# Side-chain swaps in a nanobody against a DUF2442 protein

The starting design was a nanobody that lay against a DUF2442 domain-containing protein from Hyphomicrobiales, using all three CDRs and part of its framework. Every structure and outcome here comes from a prediction model, so real binding may differ.

Target: MTSLEFETEEMRPVKAWCTKGEVHVTLADGRTISAPLWWYPFLSGLDEDGLNDIELMYEGIWWSQADEGISVKSMFLGQKMPGAKEPERAA

Starting nanobody: EVQLVESGGGLVQPGGSLTLSCAASGSIFSSYSLAWYRQAPGKKRELVAGISSDGKTFYMDSVKGRFTISRDNAKNSVYLQMNSLRAEDTAVYYCAASQTQSPTDIRRYWGQGTLVTVSS

Predicted structure:
Amino acid sequence: MTSLEFETEEMRPVKAWCTKGEVHVTLADGRTISAPLWWYPFLSGLDEDGLNDIELMYEGIWWSQADEGISVKSMFLGQKMPGAKEPERAA
Amino acid sequence: EVQLVESGGGLVQPGGSLTLSCAASGSIFSSYSLAWYRQAPGKKRELVAGISSDGKTFYMDSVKGRFTISRDNAKNSVYLQMNSLRAEDTAVYYCAASQTQSPTDIRRYWGQGTLVTVSS
């Protein structure tokens, strides 16, 4: 199995934002990848403004108000942070 | 753990130059990506320039051609050469080191910052 290369110019984030329940990252090669926000428990205390207050890093994205970030690699590999709990559905 | 100490900030006139230095402690410096960020009053902290562990560089568009990032792994140091400074470059500049080799964990270390003021 071939390893993916993630710290390349093609994978550098150029835009990031959140919608209801998801974070989206557009990469320099034009692809957009998304992940559910519940994967990242550190985000649970942020309001909409905090969720969209995102710094672009070379290797990923960083939320200023949480002082935490995620890598593009983790998004591609489908990796949740420890402690992630899928929300229960409403009745 | 990595500790980072910035130096080289100060007051400079528009069109002037400064070199910022960041000294790192830690035996694994060569495996980290290094970057300079800045935070101007009333604005969020933003990436200015980055350099990967294998030496690839990235710059925000507003500093390309004026700023140069470099690293010296033997001295555990990263530098930012800033030329043709403008008032808009006034900010606290932060050195950062990051490692993303754990897909579920970004380890990121910050210095305390060095103030650059560009004023006539």

Residues are numbered sequentially along each chain, not by an antibody scheme. In CDR1, Ser33 hydrogen-bonded to target Glu7, and in CDR2, Phe58 rested on target Arg12 and Tyr58. CDR3 covered the most ground: Ser98 hydrogen-bonded to target Glu59, Pro103 and Thr104 lay by target Gln79, and Ile106 and Arg108 covered target Met57 and Trp62. Framework Lys44 paired with target Asp53, while Arg45 and Arg108 both paired with target Glu55.

## The rim around target Tyr58 and Glu59

The first variant combined S33I with F58I and was predicted to be beneficial. Ile33 gave up the serine's hydrogen bond but lay against target Glu7, Tyr58 and Glu59, while Ile58 kept the phenylalanine's partners. Elsewhere, binder Pro103 lost a backbone hydrogen bond to target Ser74. More nonpolar surface against the target tyrosine may explain the gain, though neither swap was tested alone. This variant became the parent, the design on which further swaps were made.

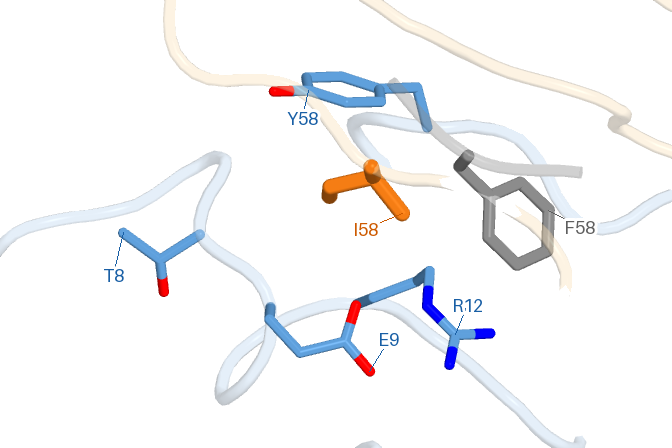
F58I beside target Thr8, Glu9, Arg12 and Tyr58, with the old side chain gray, the new one orange and target residues blue. Throughout, dashed lines are the polar contacts of just the one model drawn; only those that persist from model to model count as bonds in the text.

With S98K in CDR3, predicted affinity decreased sharply. Ser98 had hydrogen-bonded to target Glu59, and although lysine might seem a natural partner for a glutamate, the model could no longer place the nanobody reliably. The long side chain may not have fitted.

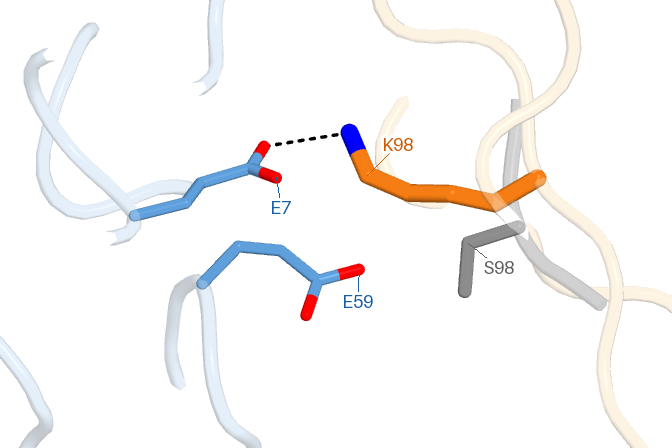
S98K with target Glu7 and Glu59.

G50R and I51T in CDR2, together with I106M in CDR3, made the nanobody far less likely to bind, by the model. In the parent, Gly50 and Ile51 only grazed target Tyr58, and Ile106 sat on target Trp62, Ile70 and Ser71. No trustworthy arrangement emerged for the variant, so contacts could not show which swap was responsible.

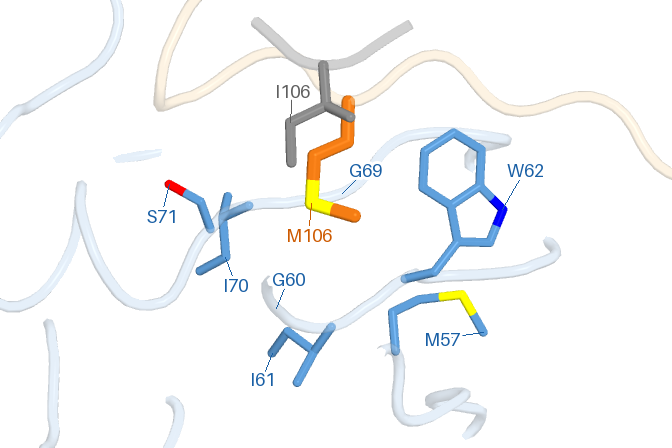
I106M among target Met57, Gly60, Ile61, Trp62, Gly69, Ile70 and Ser71.

Predicted binding was reduced by S52Y. This CDR2 serine had lain against target Tyr58, and with tyrosine in its place the docking became uncertain. A second ring was possibly too much for the space.

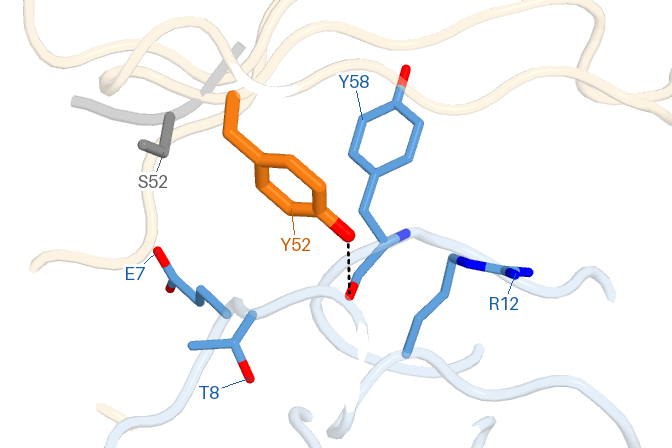
S52Y near target Glu7, Thr8, Arg12 and Tyr58.

## CDR3 beside target Gln79

T104V left predicted binding essentially unchanged. Threonine had rested on target Gln79, whereas valine also reached Tyr40, Ile70, Ser74, Lys80 and Met81 and made a main-chain hydrogen bond with Ser71. However, binder Pro103 lost its hold on target Ser71, Ser74 and Gln79, and binder Asp105 came close to the like-charged target Glu68. Gains and losses may have cancelled, and the parent kept its threonine.

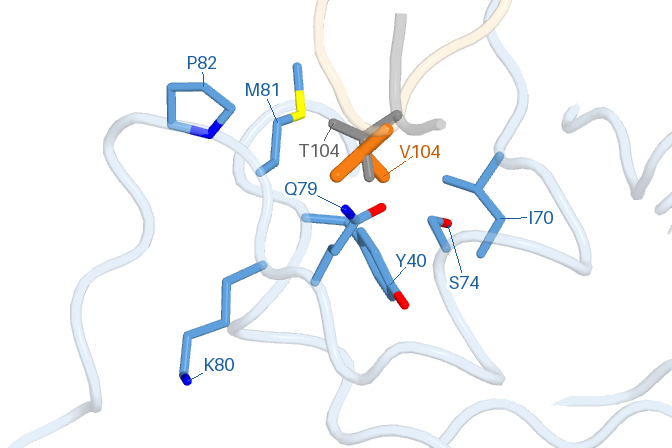
T104V with target Tyr40, Ile70, Ser74 and Gln79 through Pro82.

## Between target Glu7 and the Tyr58 loop

The modelled interaction got weaker with I33L plus S98W. Leu33 kept target Tyr58 and Glu59 but not Glu7, and Trp98 traded the hydrogen bond to target Glu59 for contact with Met57, Gly60 and Trp62. Salt bridges from binder Arg45 to target Glu55 and from binder Lys56 to target Glu5 also disappeared, suggesting that the added bulk shifted the whole nanobody.

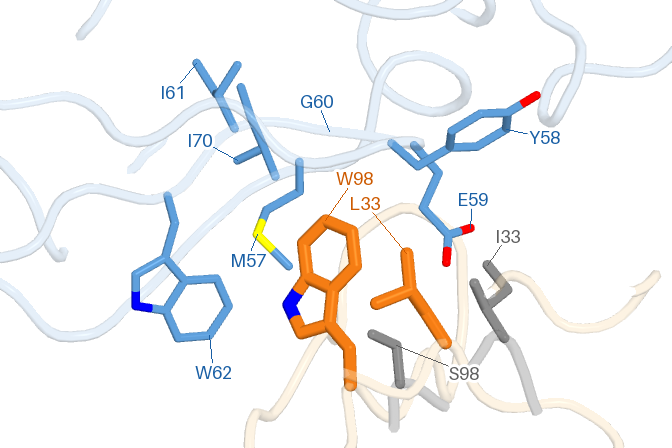
I33L and S98W with target Met57 through Trp62 and Ile70.

I33V alone was predicted to be deleterious. Valine, one carbon shorter, touched target Tyr58 but neither Glu7 nor Glu59. Isoleucine's reach therefore seemed to matter, and new contacts elsewhere, including binder Tyr37 on target Met57, did not compensate.

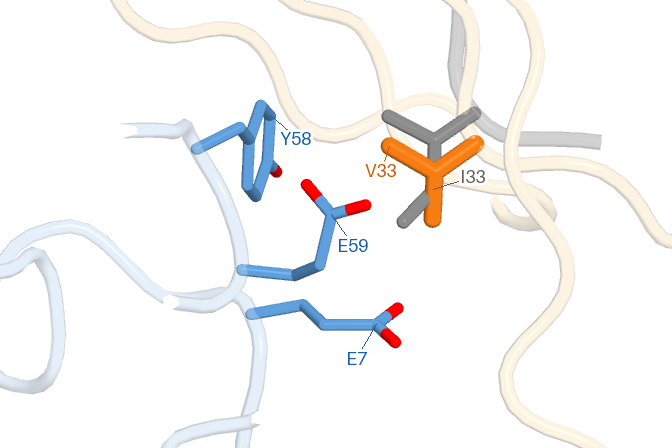
I33V facing target Glu7, Tyr58 and Glu59.

Pairing G50P with S52F decreased predicted affinity. Both new CDR2 side chains pressed on target Tyr58, but binder Ile33 lost that residue and Glu7, and binder Lys44 lost its salt bridge to target Asp53. The larger residues may have displaced packing that was already useful.

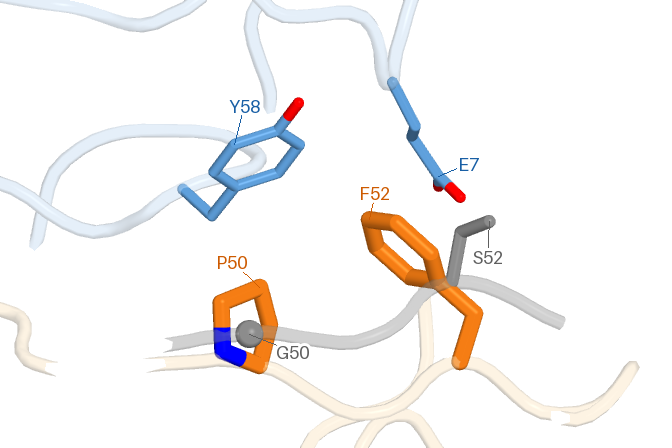
G50P and S52F beside target Glu7 and Tyr58.

With S52N, predicted affinity increased sharply. Asparagine kept the serine's contact with target Tyr58 and added hydrogen bonds to both Glu7 and Tyr58, although binder Ile33 slipped off Glu7 and binder Leu47 off Tyr58. A compact amide apparently had the reach to link the two target residues without the bulk of the rings tried here. Asn52 was carried forward in the new parent.

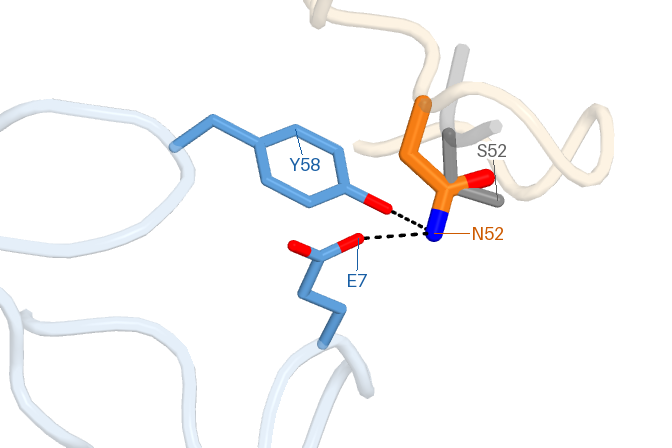
S52N with target Glu7 and Tyr58.

## Across the CDRs

The combination of I33T and P103Y reduced predicted binding. Thr33 touched target Tyr58 and Glu59, as isoleucine had. Pro103 had made backbone hydrogen bonds to target Ser71 and leaned on Ser74 and Gln79, but Tyr103 kept only Gln79. Losing that anchor is a plausible cause, though the threonine may have contributed.

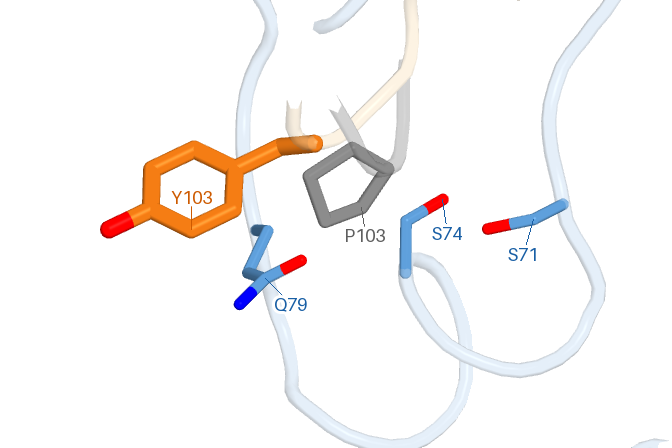
P103Y near target Ser71, Ser74 and Gln79.

A variant carrying I33N and I58V was less likely to bind, by the model. Asn33 added a hydrogen bond to target Glu59, and Val58 touched target Thr8 and Glu9 as well as Arg12 and Tyr58, while binder Thr104 lost target Ile70. These mostly favorable-looking changes did not explain the result.

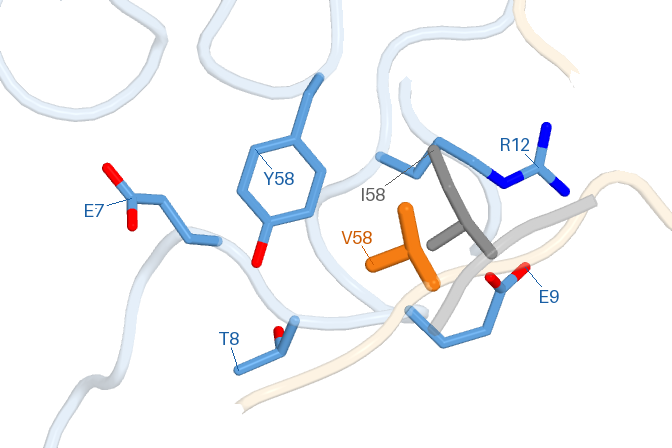
I58V beside target Glu7, Thr8, Glu9, Arg12 and Tyr58.

R108K in CDR3 weakened the modelled interaction. Lysine still covered target Met57 and Trp62 but did not make arginine's salt bridge to Glu55. Binder Pro103 also lost its main-chain pairing with target Ser71, and Thr104 left target Ile70. Keeping the charge was apparently not enough to keep the loop's fit.

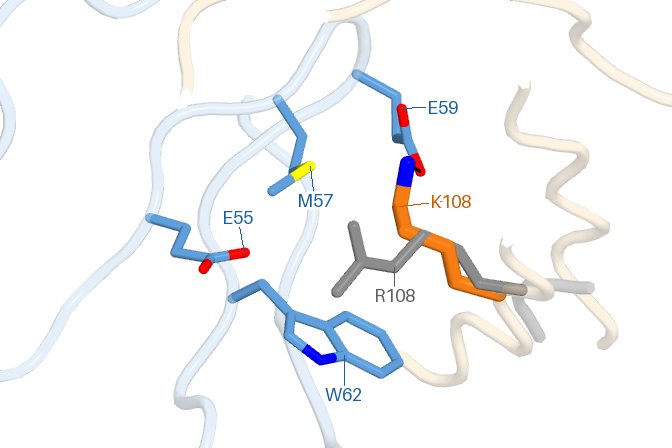
R108K with target Glu55, Met57, Glu59 and Trp62.

G50Y was predicted to be strongly deleterious. Where glycine had just brushed target Tyr58, tyrosine reached Met57. Binder Ile33 came off target Tyr58, and framework Lys44 and Arg45 lost their links to the target's Ile54 backbone and Glu55. Every variant that replaced Gly50 fared worse, which suggests that having no side chain here let the surfaces approach closely.

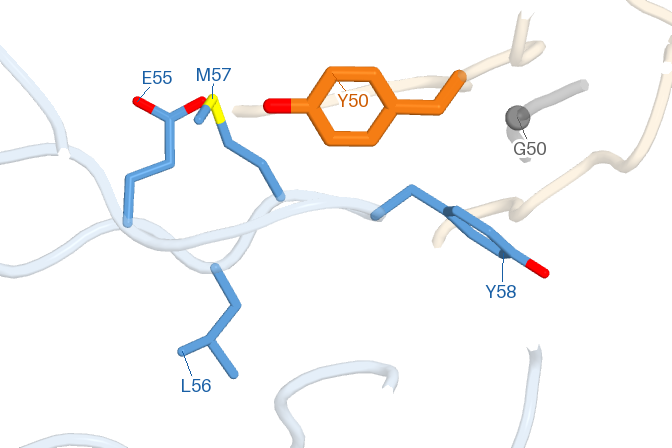
G50Y beside target Glu55, Leu56, Met57 and Tyr58.

## CDR3 along the target's strands

Predicted binding was improved when T104V, I106M and R108V came together. Val104 kept target Tyr40, Ile70 and Met81 and added Ser74, Gln79 and Lys80. Met106 left target Trp62 and Ser71, spread over Met57, Glu59, Gly60, Gly69 and Ile70, and formed a main-chain hydrogen bond with Gly69. Val108 stayed on target Met57 and Trp62 without the Glu55 salt bridge. Framework Tyr37 gained contact with target Met57 and a hydrogen bond to the Tyr58 backbone, while Pro103 lost its bonds to target Ser71.

The loop seemed to have exchanged polar links for broader nonpolar packing. No single swap could be credited: T104V had been neutral in an earlier parent, and I106M had appeared only alongside other swaps. All three passed into the new parent.

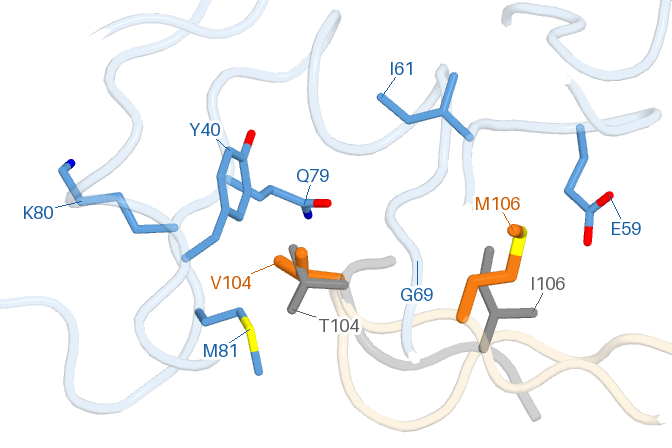
T104V and I106M with target Tyr40, Glu59, Ile61, Gly69 and Gln79 through Met81.

Predicted affinity decreased with V104M. Methionine retained target Ser74, Gln79, Lys80 and Met81 but missed Tyr40 and Ile70, and binder Asp105 left target Met81. The short, branched valine probably sat better in this hollow than a long, flexible chain.

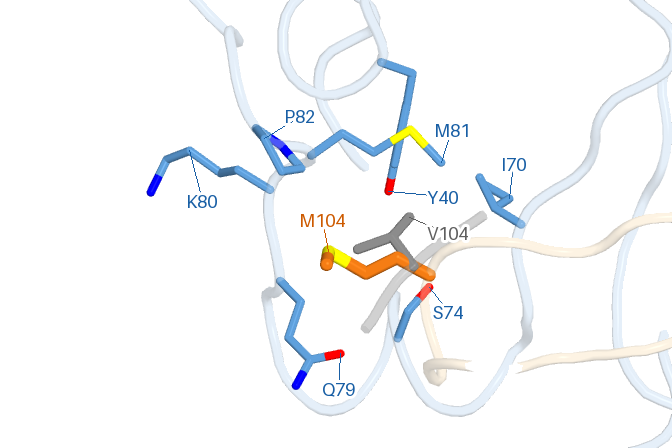
V104M among target Tyr40, Ile70, Ser74 and Gln79 through Pro82.

The modelled interaction got much weaker with T100Q, M106R and V108I. Thr100 had hardly met target Ser71, whereas Gln100 touched Glu7, and Ile108 kept the valine's partners. Arg106 formed a salt bridge with target Glu68 and lay against Phe42, Gly69 and Met81, leaving the patch around Met57. Binder Val104 also lost target Tyr40, Ile70 and Ser74. The arginine may have drawn the loop out of its seat, although its effect was not isolated.

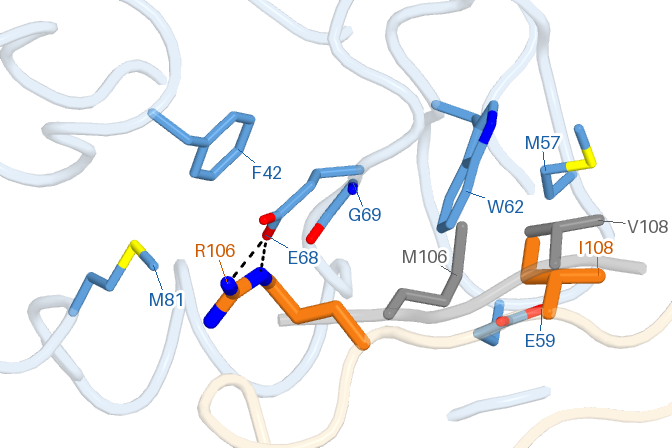
M106R and V108I with target Phe42, Met57, Glu59, Trp62, Glu68, Gly69 and Met81.

V104L with M106N greatly reduced predicted binding. Leu104 made no consistent contact with the target, and Asn106 touched only Gly69, without the main-chain hydrogen bond. Nearly all the packing from these two positions was gone, which probably accounted for the drop.

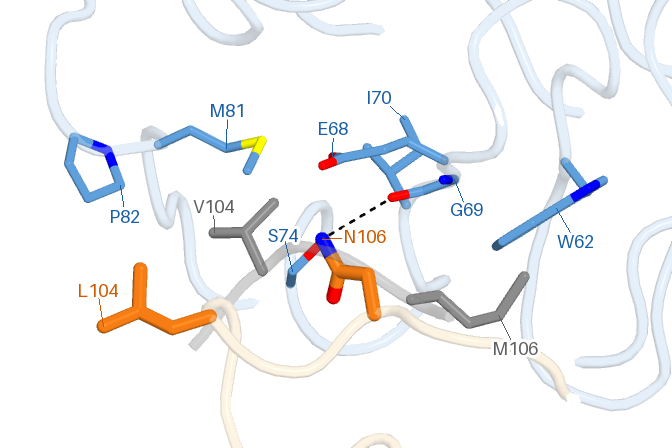
V104L and M106N near target Trp62, Glu68, Gly69, Ile70, Ser74, Met81 and Pro82.

## The whole interface

The best design carried S33I, S52N, F58I, T104V, I106M and R108V. By the model, it was far more likely to bind than the starting nanobody, and its interface was predicted with confidence.

Final nanobody: EVQLVESGGGLVQPGGSLTLSCAASGSIFSSYILAWYRQAPGKKRELVAGINSDGKTIYMDSVKGRFTISRDNAKNSVYLQMNSLRAEDTAVYYCAASQTQSPVDMRVYWGQGTLVTVSS

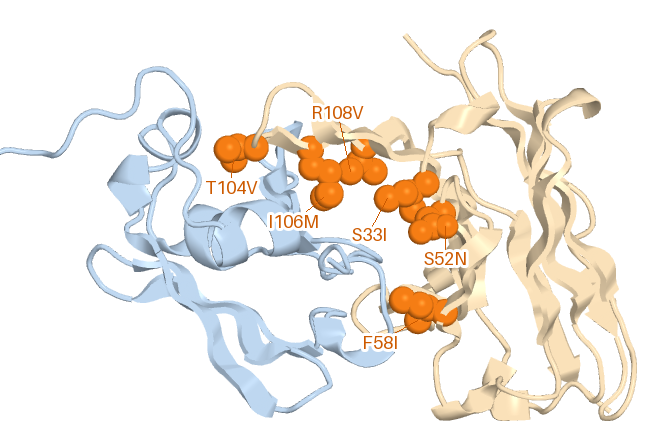
The final complex, with the target pale blue, the nanobody pale orange and side chains that differ from the start as orange spheres.

Around target Glu7 and Tyr58, the predictions favored isoleucine at binder position 33 for packing and asparagine at 52 for hydrogen bonding, with Ile58 alongside. They also favored keeping Gly50 and the small Ser98, which bonded to target Glu59. Along CDR3 they favored a nonpolar set: compact Val104 against target Tyr40 and Ile70, flexible Met106 along Gly60 and Gly69, and Val108 over Met57 and Trp62. Framework Tyr37, Leu47 and Trp110 extended the packing, while binder Arg45 and Lys56 supplied salt bridges to target Glu55 and Glu5.

The predictions disfavored bulky residues at binder positions 50, 52 and 98, longer side chains at 104, and variants with a polar or charged residue at 106. A new hydrogen bond or salt bridge was no guarantee of a predicted gain, especially when neighboring residues lost their packing.